# Mutating a nanobody against serine acetyltransferase

This site on bacterial serine acetyltransferase is mostly loop, with charged and polar side chains set among prolines, glycines and exposed backbone. Water already solvates such a surface well, so the chemical problem is to repay the cost of displacing it.

Target sequence: MYILRFFYRESSYLFLDSSCSIGKGLFIQQGFSTIVMADLGDNCWINQQVTIGYKDKSGRPKIGNNVRITAGAKVLGNITIGDNVTVGANSVVVKDVPPNCVVVGIPARIIKRDGVTVDEKL

Starting nanobody: DVQLQASGGGSVQAGGSLRLSCVASQNIVSKAAMGWYRQVPGSQRERVALIISSRTSYAGSVEGRFTISRDNAKNSIYLQMNNLKPEDSAVYYCRALYRYKYWGQGTQVTVSS

Modelled complex:
């Protein structure tokens, strides 16, 4: 880290890589301290303090439609996030997530699948 | 349980074309995130092409040359590989991300100069 905020810009609180393919209707609520380095489908919702990007050199996430990534979540690596997924606050996702799931935790686990409560590892 | 059966691999000279096919044993292709991956010995499996809903994406090394498609009626996905290069030689795997992660058996693609 730079000692002492050497080059500080208001837009630096949200980084959205221009190389990303991003669908229609992206909603970024409170884009504070948020990094998006992934391809995103339509109608995604991203809260503050979210990091989506590389874990290593293998690649970055590919994210489907209607995905919600809530405050403080980390979605990292060359992984696939299916349609209609919700990533819970402060969760760490480093594995593929099937469609229609809610995942929470560190590391993230599935707590809902197709609207049904479950408890499954990723 | 879901089984994926890939086919269409073979040997071809550089500049040639091949079409890979993958059929699923259950009606999941319209619902799953479907993809093609490839692996050379000693390396990690790399994603080549991905289709989620109606959106496609490709590895940079194959963009413009490879096309992923799906046929929901036949419960299948395809990979059309044009202008093949020796560096495309690998074992190719289809994958479905549905309830779980499902892999097909690999099909060898060999491109000679």
């Amino acid at each position: 880290m730079y000692i002492l905020r050497f080059f500080y810009r208001e837009s630096s609180y949200l980084f959205l890589d221009s190389s990303c393919s991003i669908g229609k209707g992206l909603f970024i609520q409170q884009g504070f301290s948020t990094i998006v380095m992934a391809d995103l489908g339509d109608n995604c919702w991203i809260n503050q303090q979210v990091t989506i990007g590389y874990k290593d050199k293998s690649g970055r996430p590919k994210i489907g439609n209607n995905v919600r990534i809530t405050a403080g979540a980390k979605v990292l690596g060359n992984i696939t996030i299916g349609d209609n997924v919700t990533v819970g606050a402060n969760s760490v996702v480093v594995k593929d997530v099937p469609p229609n799931c809610v995942v929470v935790g560190i590391p993230a686990r599935i707590i809902k699948r197709d609207g049904v409560t479950v408890d499954e590892k990723l | 349980d879901v089984q994926l059966q890939a086919s269409g691999g073979g040997s071809v000279q550089a500049g040639g074309s091949l079409r890979l096919s993958c059929v699923a044993s259950q009606n999941i292709v319209s619902k799953a995130a479907m993809g093609w991956y490839r692996q050379v010995p000693g390396s990690q499996r790399e994603r080549v092409a991905l289709i989620i809903s109606s959106r496609t994406s490709y590895a940079g090394s194959v963009e413009g040359r490879f096309t992923i498609s799906r046929d929901n009626a036949k419960n299948s996905i395809y990979l059309q590989m044009n202008n093949l290069k020796p560096e495309d030689s690998a074992v190719y795997y289809c994958r479905a991300l549905y309830r779980y992660k499902y892999w097909g058996q690999g099909t060898q693609v060999t491109v000679s100069s």

All structures and binding outcomes here come from computation, not measurement. Numbering runs sequentially along each chain, without an antibody scheme. Mutations are always in the binder, and each trial starts from the baseline, the best design so far.

## Trial 1: S53→Y + R55→Q

In CDR2, S53 hydrogen-bonds to target D83, while R55 bonds to target S21 and the L40 backbone and rests against G41. The takeaway is that predicted binding deteriorates sharply. No reliable pose emerges. Lost hydrogen bonds may be responsible, but the two mutations cannot be separated.

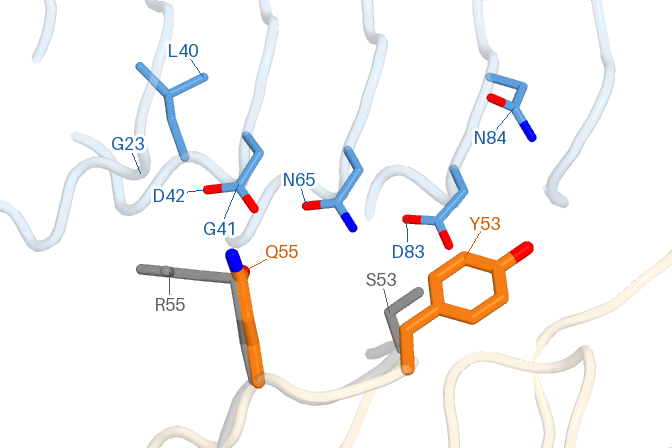
S53→Y + R55→Q overlaid on the baseline pose near target L40, G41 and D83, with old side chains gray, new ones orange and target residues blue. Throughout, dashed lines are the polar contacts of just the one model drawn; a bond that most other predictions lack is treated as absent in the text.

## Trial 2: R55→D + S57→N

R55 reaches target S21, L40 and G41, and its CDR2 neighbor S57 grazes target D39 and K62. Swapping in this pair is predicted to leave a much weaker binder, with no dependable placement. Aspartate may be too short, and could be repelled by target D39 and D42.

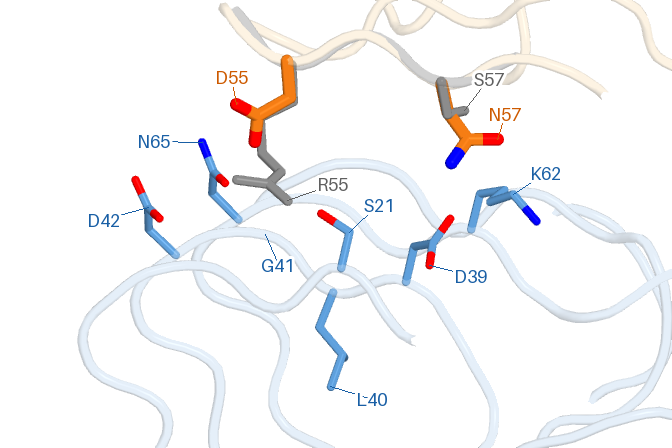
R55→D + S57→N overlaid on the baseline pose near target D39, D42 and K62.

## Trial 3: Y98→S

Y98, in CDR3, only brushes target P98, P99 and R113. Relative to the baseline, serine greatly weakens the modelled association, and the pose becomes uncertain. Such light contacts do not explain the loss, though the ring may help shape CDR3.

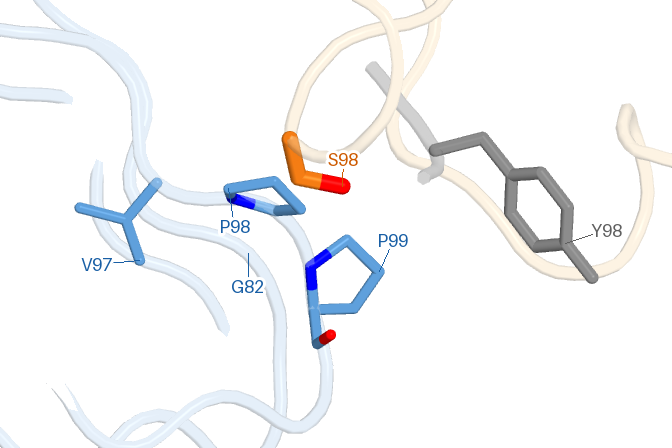
Y98→S overlaid on the baseline pose beside target P98 and P99.

## Trial 4: R99→E + K101→Y

In CDR3, R99 lies against target R113 despite their like charges and hydrogen-bonds to it through the binder backbone. K101 forms a salt bridge with target D96. For this pair, computed binding deteriorates steeply. No clear pose results, so whether glutamate pairs with the target arginine is unknown.

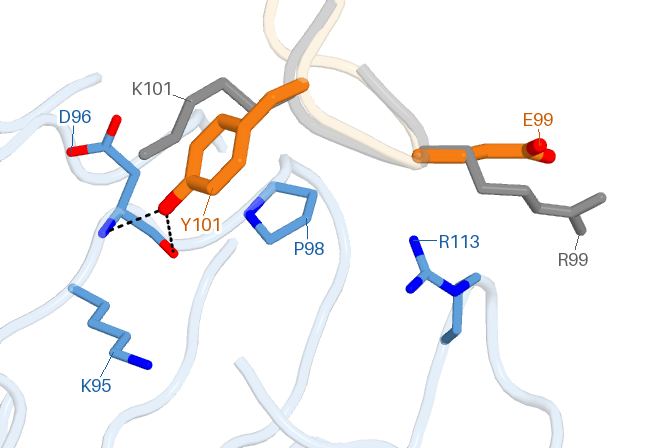
R99→E + K101→Y near target D96 and R113.

## Trial 5: L50→W + S57→N

L50, in CDR2, sits against target K62 and T80, while S57 skims target D39 and K62. Swapping in both is expected to give a far weaker binder. The complex has no settled geometry. Tryptophan may crowd this spot, although asparagine could also contribute.

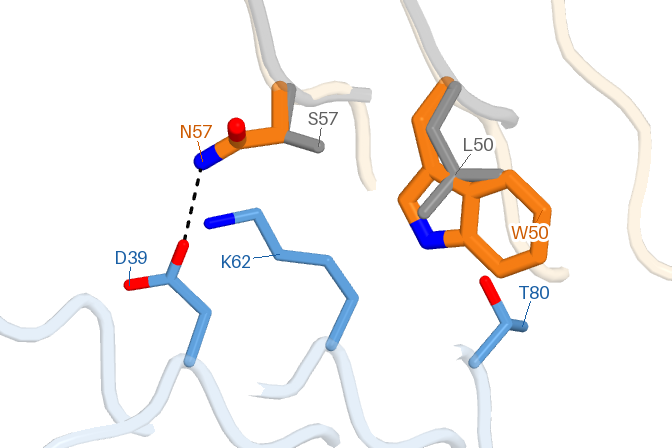
L50→W + S57→N near target D39, K62 and T80.

## Trial 6: R95→G

R95, in CDR3, hydrogen-bonds to target T80 and forms a salt bridge with target D96. Relative to the baseline, glycine leaves the predicted association about the same, and it is not carried forward.

G95 makes no lasting contact, but binder I52 now leans on target T80. That packing may compensate, or the salt bridge may be worth little against competition from water.

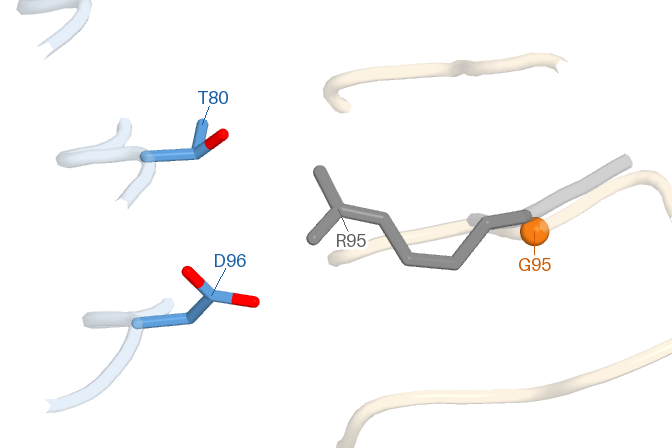
R95→G beside target T80 and D96.

## Trial 7: S57→R + Y98→F

Both positions make glancing contact, S57 with target D39 and K62, and Y98 with target P98, P99 and R113. The takeaway here is that predicted binding deteriorates. Without a trustworthy pose, the cause stays open: arginine could repel target K62, or the tyrosine hydroxyl could be missed.

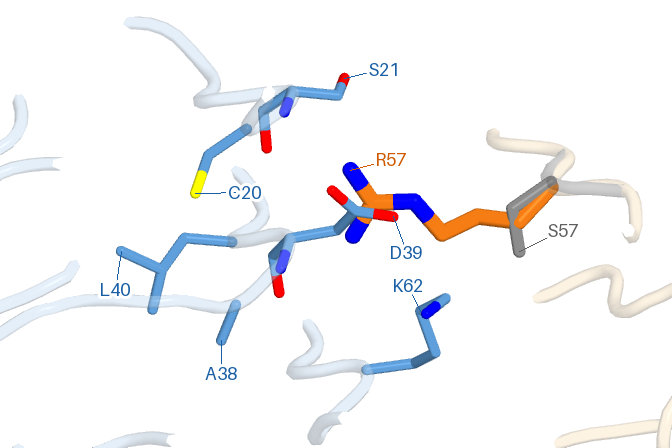
S57→R overlaid on the baseline pose near target D39 and K62.

## Trial 8: L50→E

L50 offers a nonpolar surface to target K62 and T80. Swapping in glutamate is predicted to make a stronger binder, which becomes the baseline.

E50 still lies against target T80 and now hydrogen-bonds to it, while binder I52 also settles onto that threonine. Threonine carries both a methyl and a hydroxyl, so combining packing with a hydrogen-bond acceptor plausibly helps in this setting.

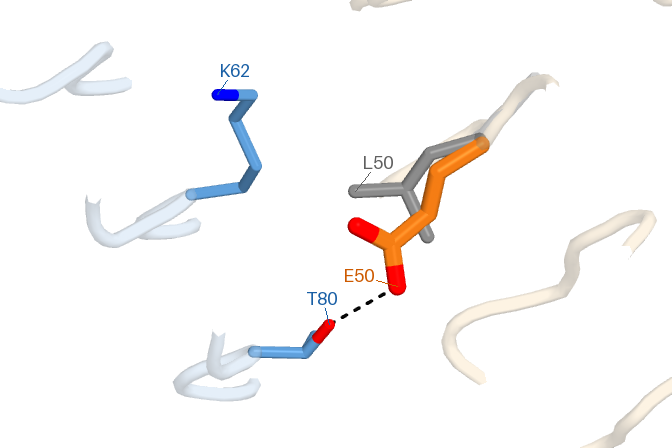
L50→E beside target K62 and T80.

## Trial 9: L97→V + Y98→R

L97, in CDR3, nestles among target T80, D96, V97 and P98, while Y98 lightly meets target P98, P99 and R113. Relative to the new baseline, the pair greatly weakens the computed association. No convincing pose remains. Valine's shorter reach and the loss of the aromatic ring are both candidate causes.

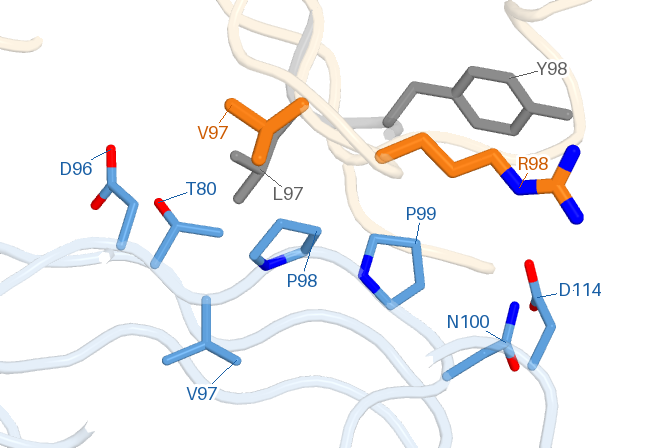
L97→V + Y98→R overlaid on the baseline pose near target T80, P98 and P99.

## Trial 10: R55→S + K101→T

R55 hydrogen-bonds to target S21 and L40 and covers G41, and K101 pairs with target D96. With these mutations, modelled binding deteriorates. Neither new residue keeps a stable contact, probably because both are too short to span the gap.

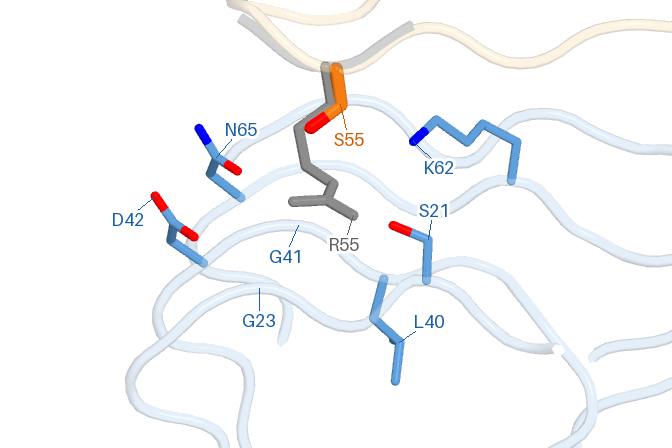
R55→S near target S21, L40 and G41.

## Trial 11: R99→K + K101→Y

R99 contacts target R113, and K101 bridges to target D96. Swapping in this pair is predicted to leave a much weaker binder, with no well-defined pose. Trial 4 shares K101→Y, which casts suspicion on the tyrosine, but both trials also remove R99.

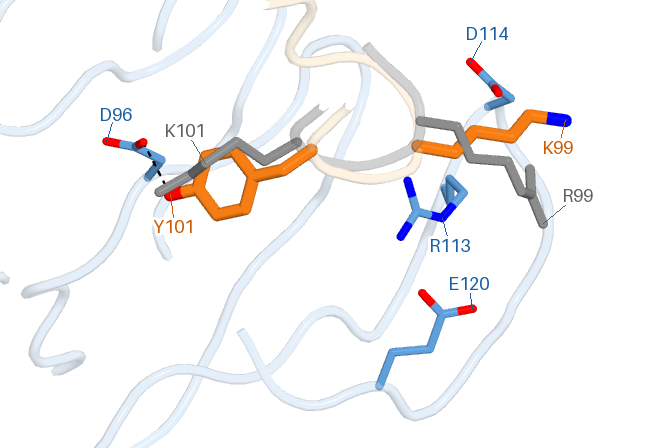
R99→K + K101→Y near target D96, R113 and D114.

## Trial 12: R95→Y + L97→N

R95 pairs with target D96, and L97 fits against target T80 and D96 through P98. Relative to the baseline, these mutations severely weaken the predicted association. The placement is unreliable. Since R95 was dispensable earlier, a polar amide replacing leucine is a likely cause, though tyrosine's bulk may also matter.

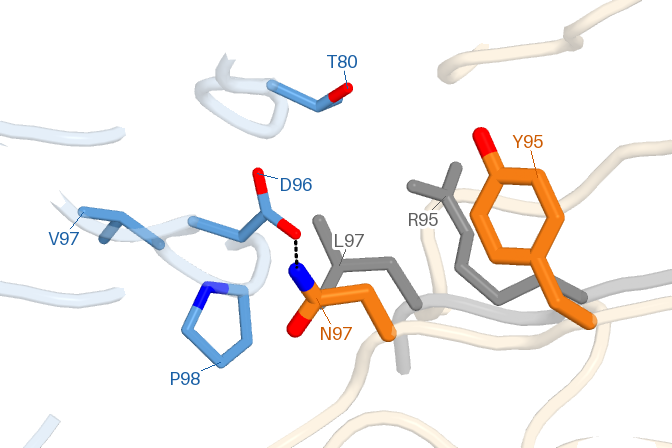
R95→Y + L97→N near target T80, D96 and P98.

## Trial 13: S53→G + K101→D

In this baseline, S53 hydrogen-bonds to target N65, and K101 holds its salt bridge to target D96. The takeaway is a large drop in computed binding. No credible pose is found. Aspartate may repel target D96, while glycine may loosen CDR2.

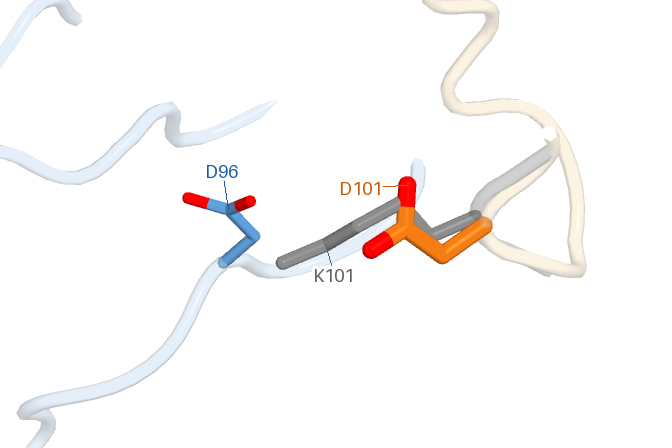
K101→D overlaid on the baseline pose beside target D96.

## Trial 14: L97→I

L97 touches target T80, D96, V97 and P98. Swapping in its isomer is expected to leave a far weaker binder, and the pose is unresolved. Isoleucine matches leucine in size and nonpolar character but branches nearer the backbone, suggesting that shape matters here.

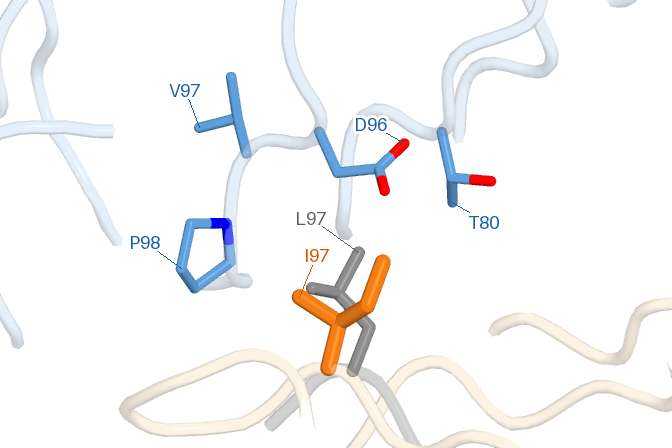
L97→I among target T80, D96, V97 and P98.

## Trial 15: R95→Q + L97→M

R95 supplies a countercharge to target D96, beside L97's contacts with target T80 and D96 through P98. Relative to the baseline, the pair greatly weakens the modelled association. No firm pose emerges. Flexible methionine may fit less well than leucine, although its effect is not isolated.

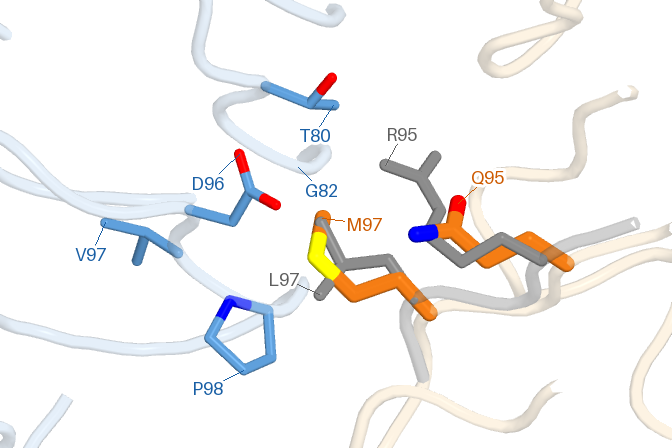
R95→Q + L97→M near target T80, D96 and V97.

## Trial 16: I52→L + R55→Y

I52, in CDR2, rests on target K62 and T80. R55 bonds to target S21 and L40 and lies over G41. The takeaway is that predicted binding improves greatly, and both mutations join E50 in the baseline.

Y55 hydrogen-bonds to the backbone of target D39 and I63 and presses against D39, L40, G41 and I63. L52 makes only faint contacts. Binder S54 takes over from S53 in bonding to target N65, and E50 loses its packing against target T80.

A flat ring with a hydroxyl plausibly suits exposed backbone around a glycine, since it can both cover the surface and hydrogen-bond to it. The contacts point toward tyrosine, but neither mutation is tested alone.

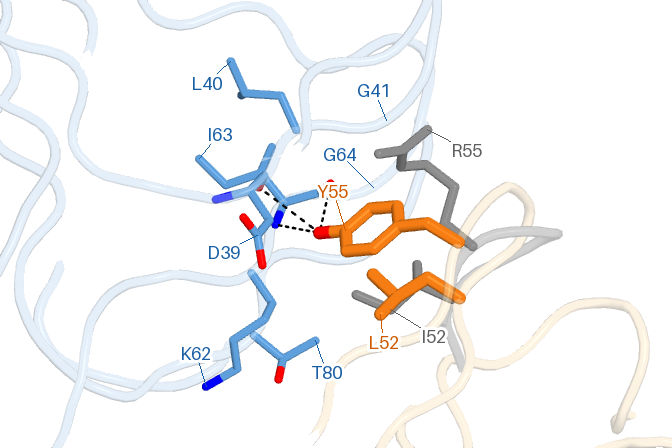
I52→L + R55→Y near target D39, G41, K62 and I63.

## Trial 17: E50→L + Y98→W

E50 now has a salt bridge to target K62 and a hydrogen bond to target T80, while Y98 grazes target P98 and P99. Swapping in this pair is predicted to give a stronger binder, and both mutations are kept.

L50 again lies against target K62 and T80, and W98 sits on target P99. Binder K101 loses its salt bridge to target D96. Aromatic faces pair well with proline, so the larger ring may outweigh the lost polar contacts. Leucine might also suit the altered CDR2, and the trial cannot distinguish these effects.

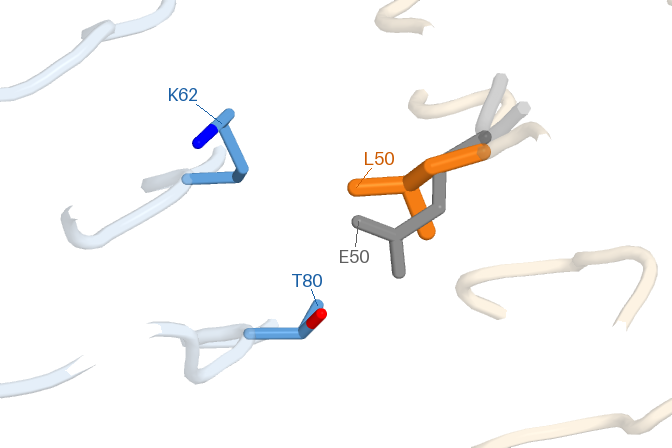
E50→L beside target K62 and T80.

## The resulting design: I52→L + R55→Y + Y98→W

The best design overall comes from trial 17: DVQLQASGGGSVQAGGSLRLSCVASQNIVSKAAMGWYRQVPGSQRERVALILSSYTSYAGSVEGRFTISRDNAKNSIYLQMNNLKPEDSAVYYCRALWRYKYWGQGTQVTVSS

Position 50 is back to its original leucine. The design is predicted to bind far better than the start, with a confidently modelled interface.

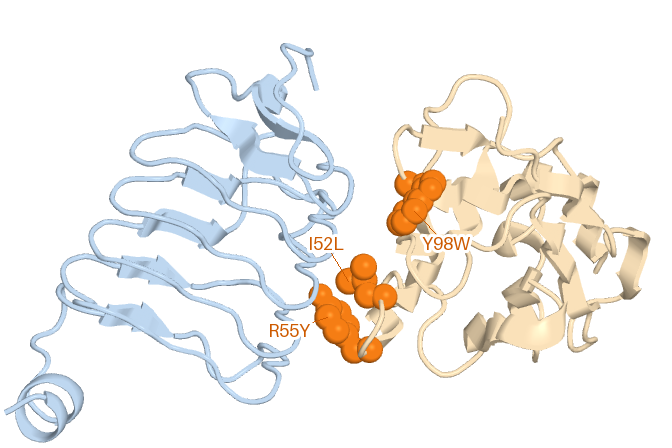
The whole final complex, with the target pale blue, the binder pale orange and side chains that differ from the start as orange spheres.

## What this target wants

In CDR2, the predictions favor Y55, introduced together with L52, covering and hydrogen-bonding to the target backbone around D39 and I63. Binder S53 and S54 supply small polar partners for target D83 and N65. Position 50 accepts leucine or glutamate against target T80, which framework R47 also hydrogen-bonds.

In CDR3, they favor leucine specifically at 97 and an aromatic at 98, with tryptophan reaching target P99. Binder R99 adds a backbone hydrogen bond to target R113 and a salt bridge to target D114. The salt bridges to target D96 look individually expendable.

The predictions argue most directly against isoleucine at binder position 97 and serine at 98. Less certainly, because these come in pairs, they disfavor smaller polar residues at 55, tryptophan at 50, and tyrosine or aspartate at 101. Overall, they favor close-fitting leucines and aromatic rings, supported by hydrogen bonds to the target's loops.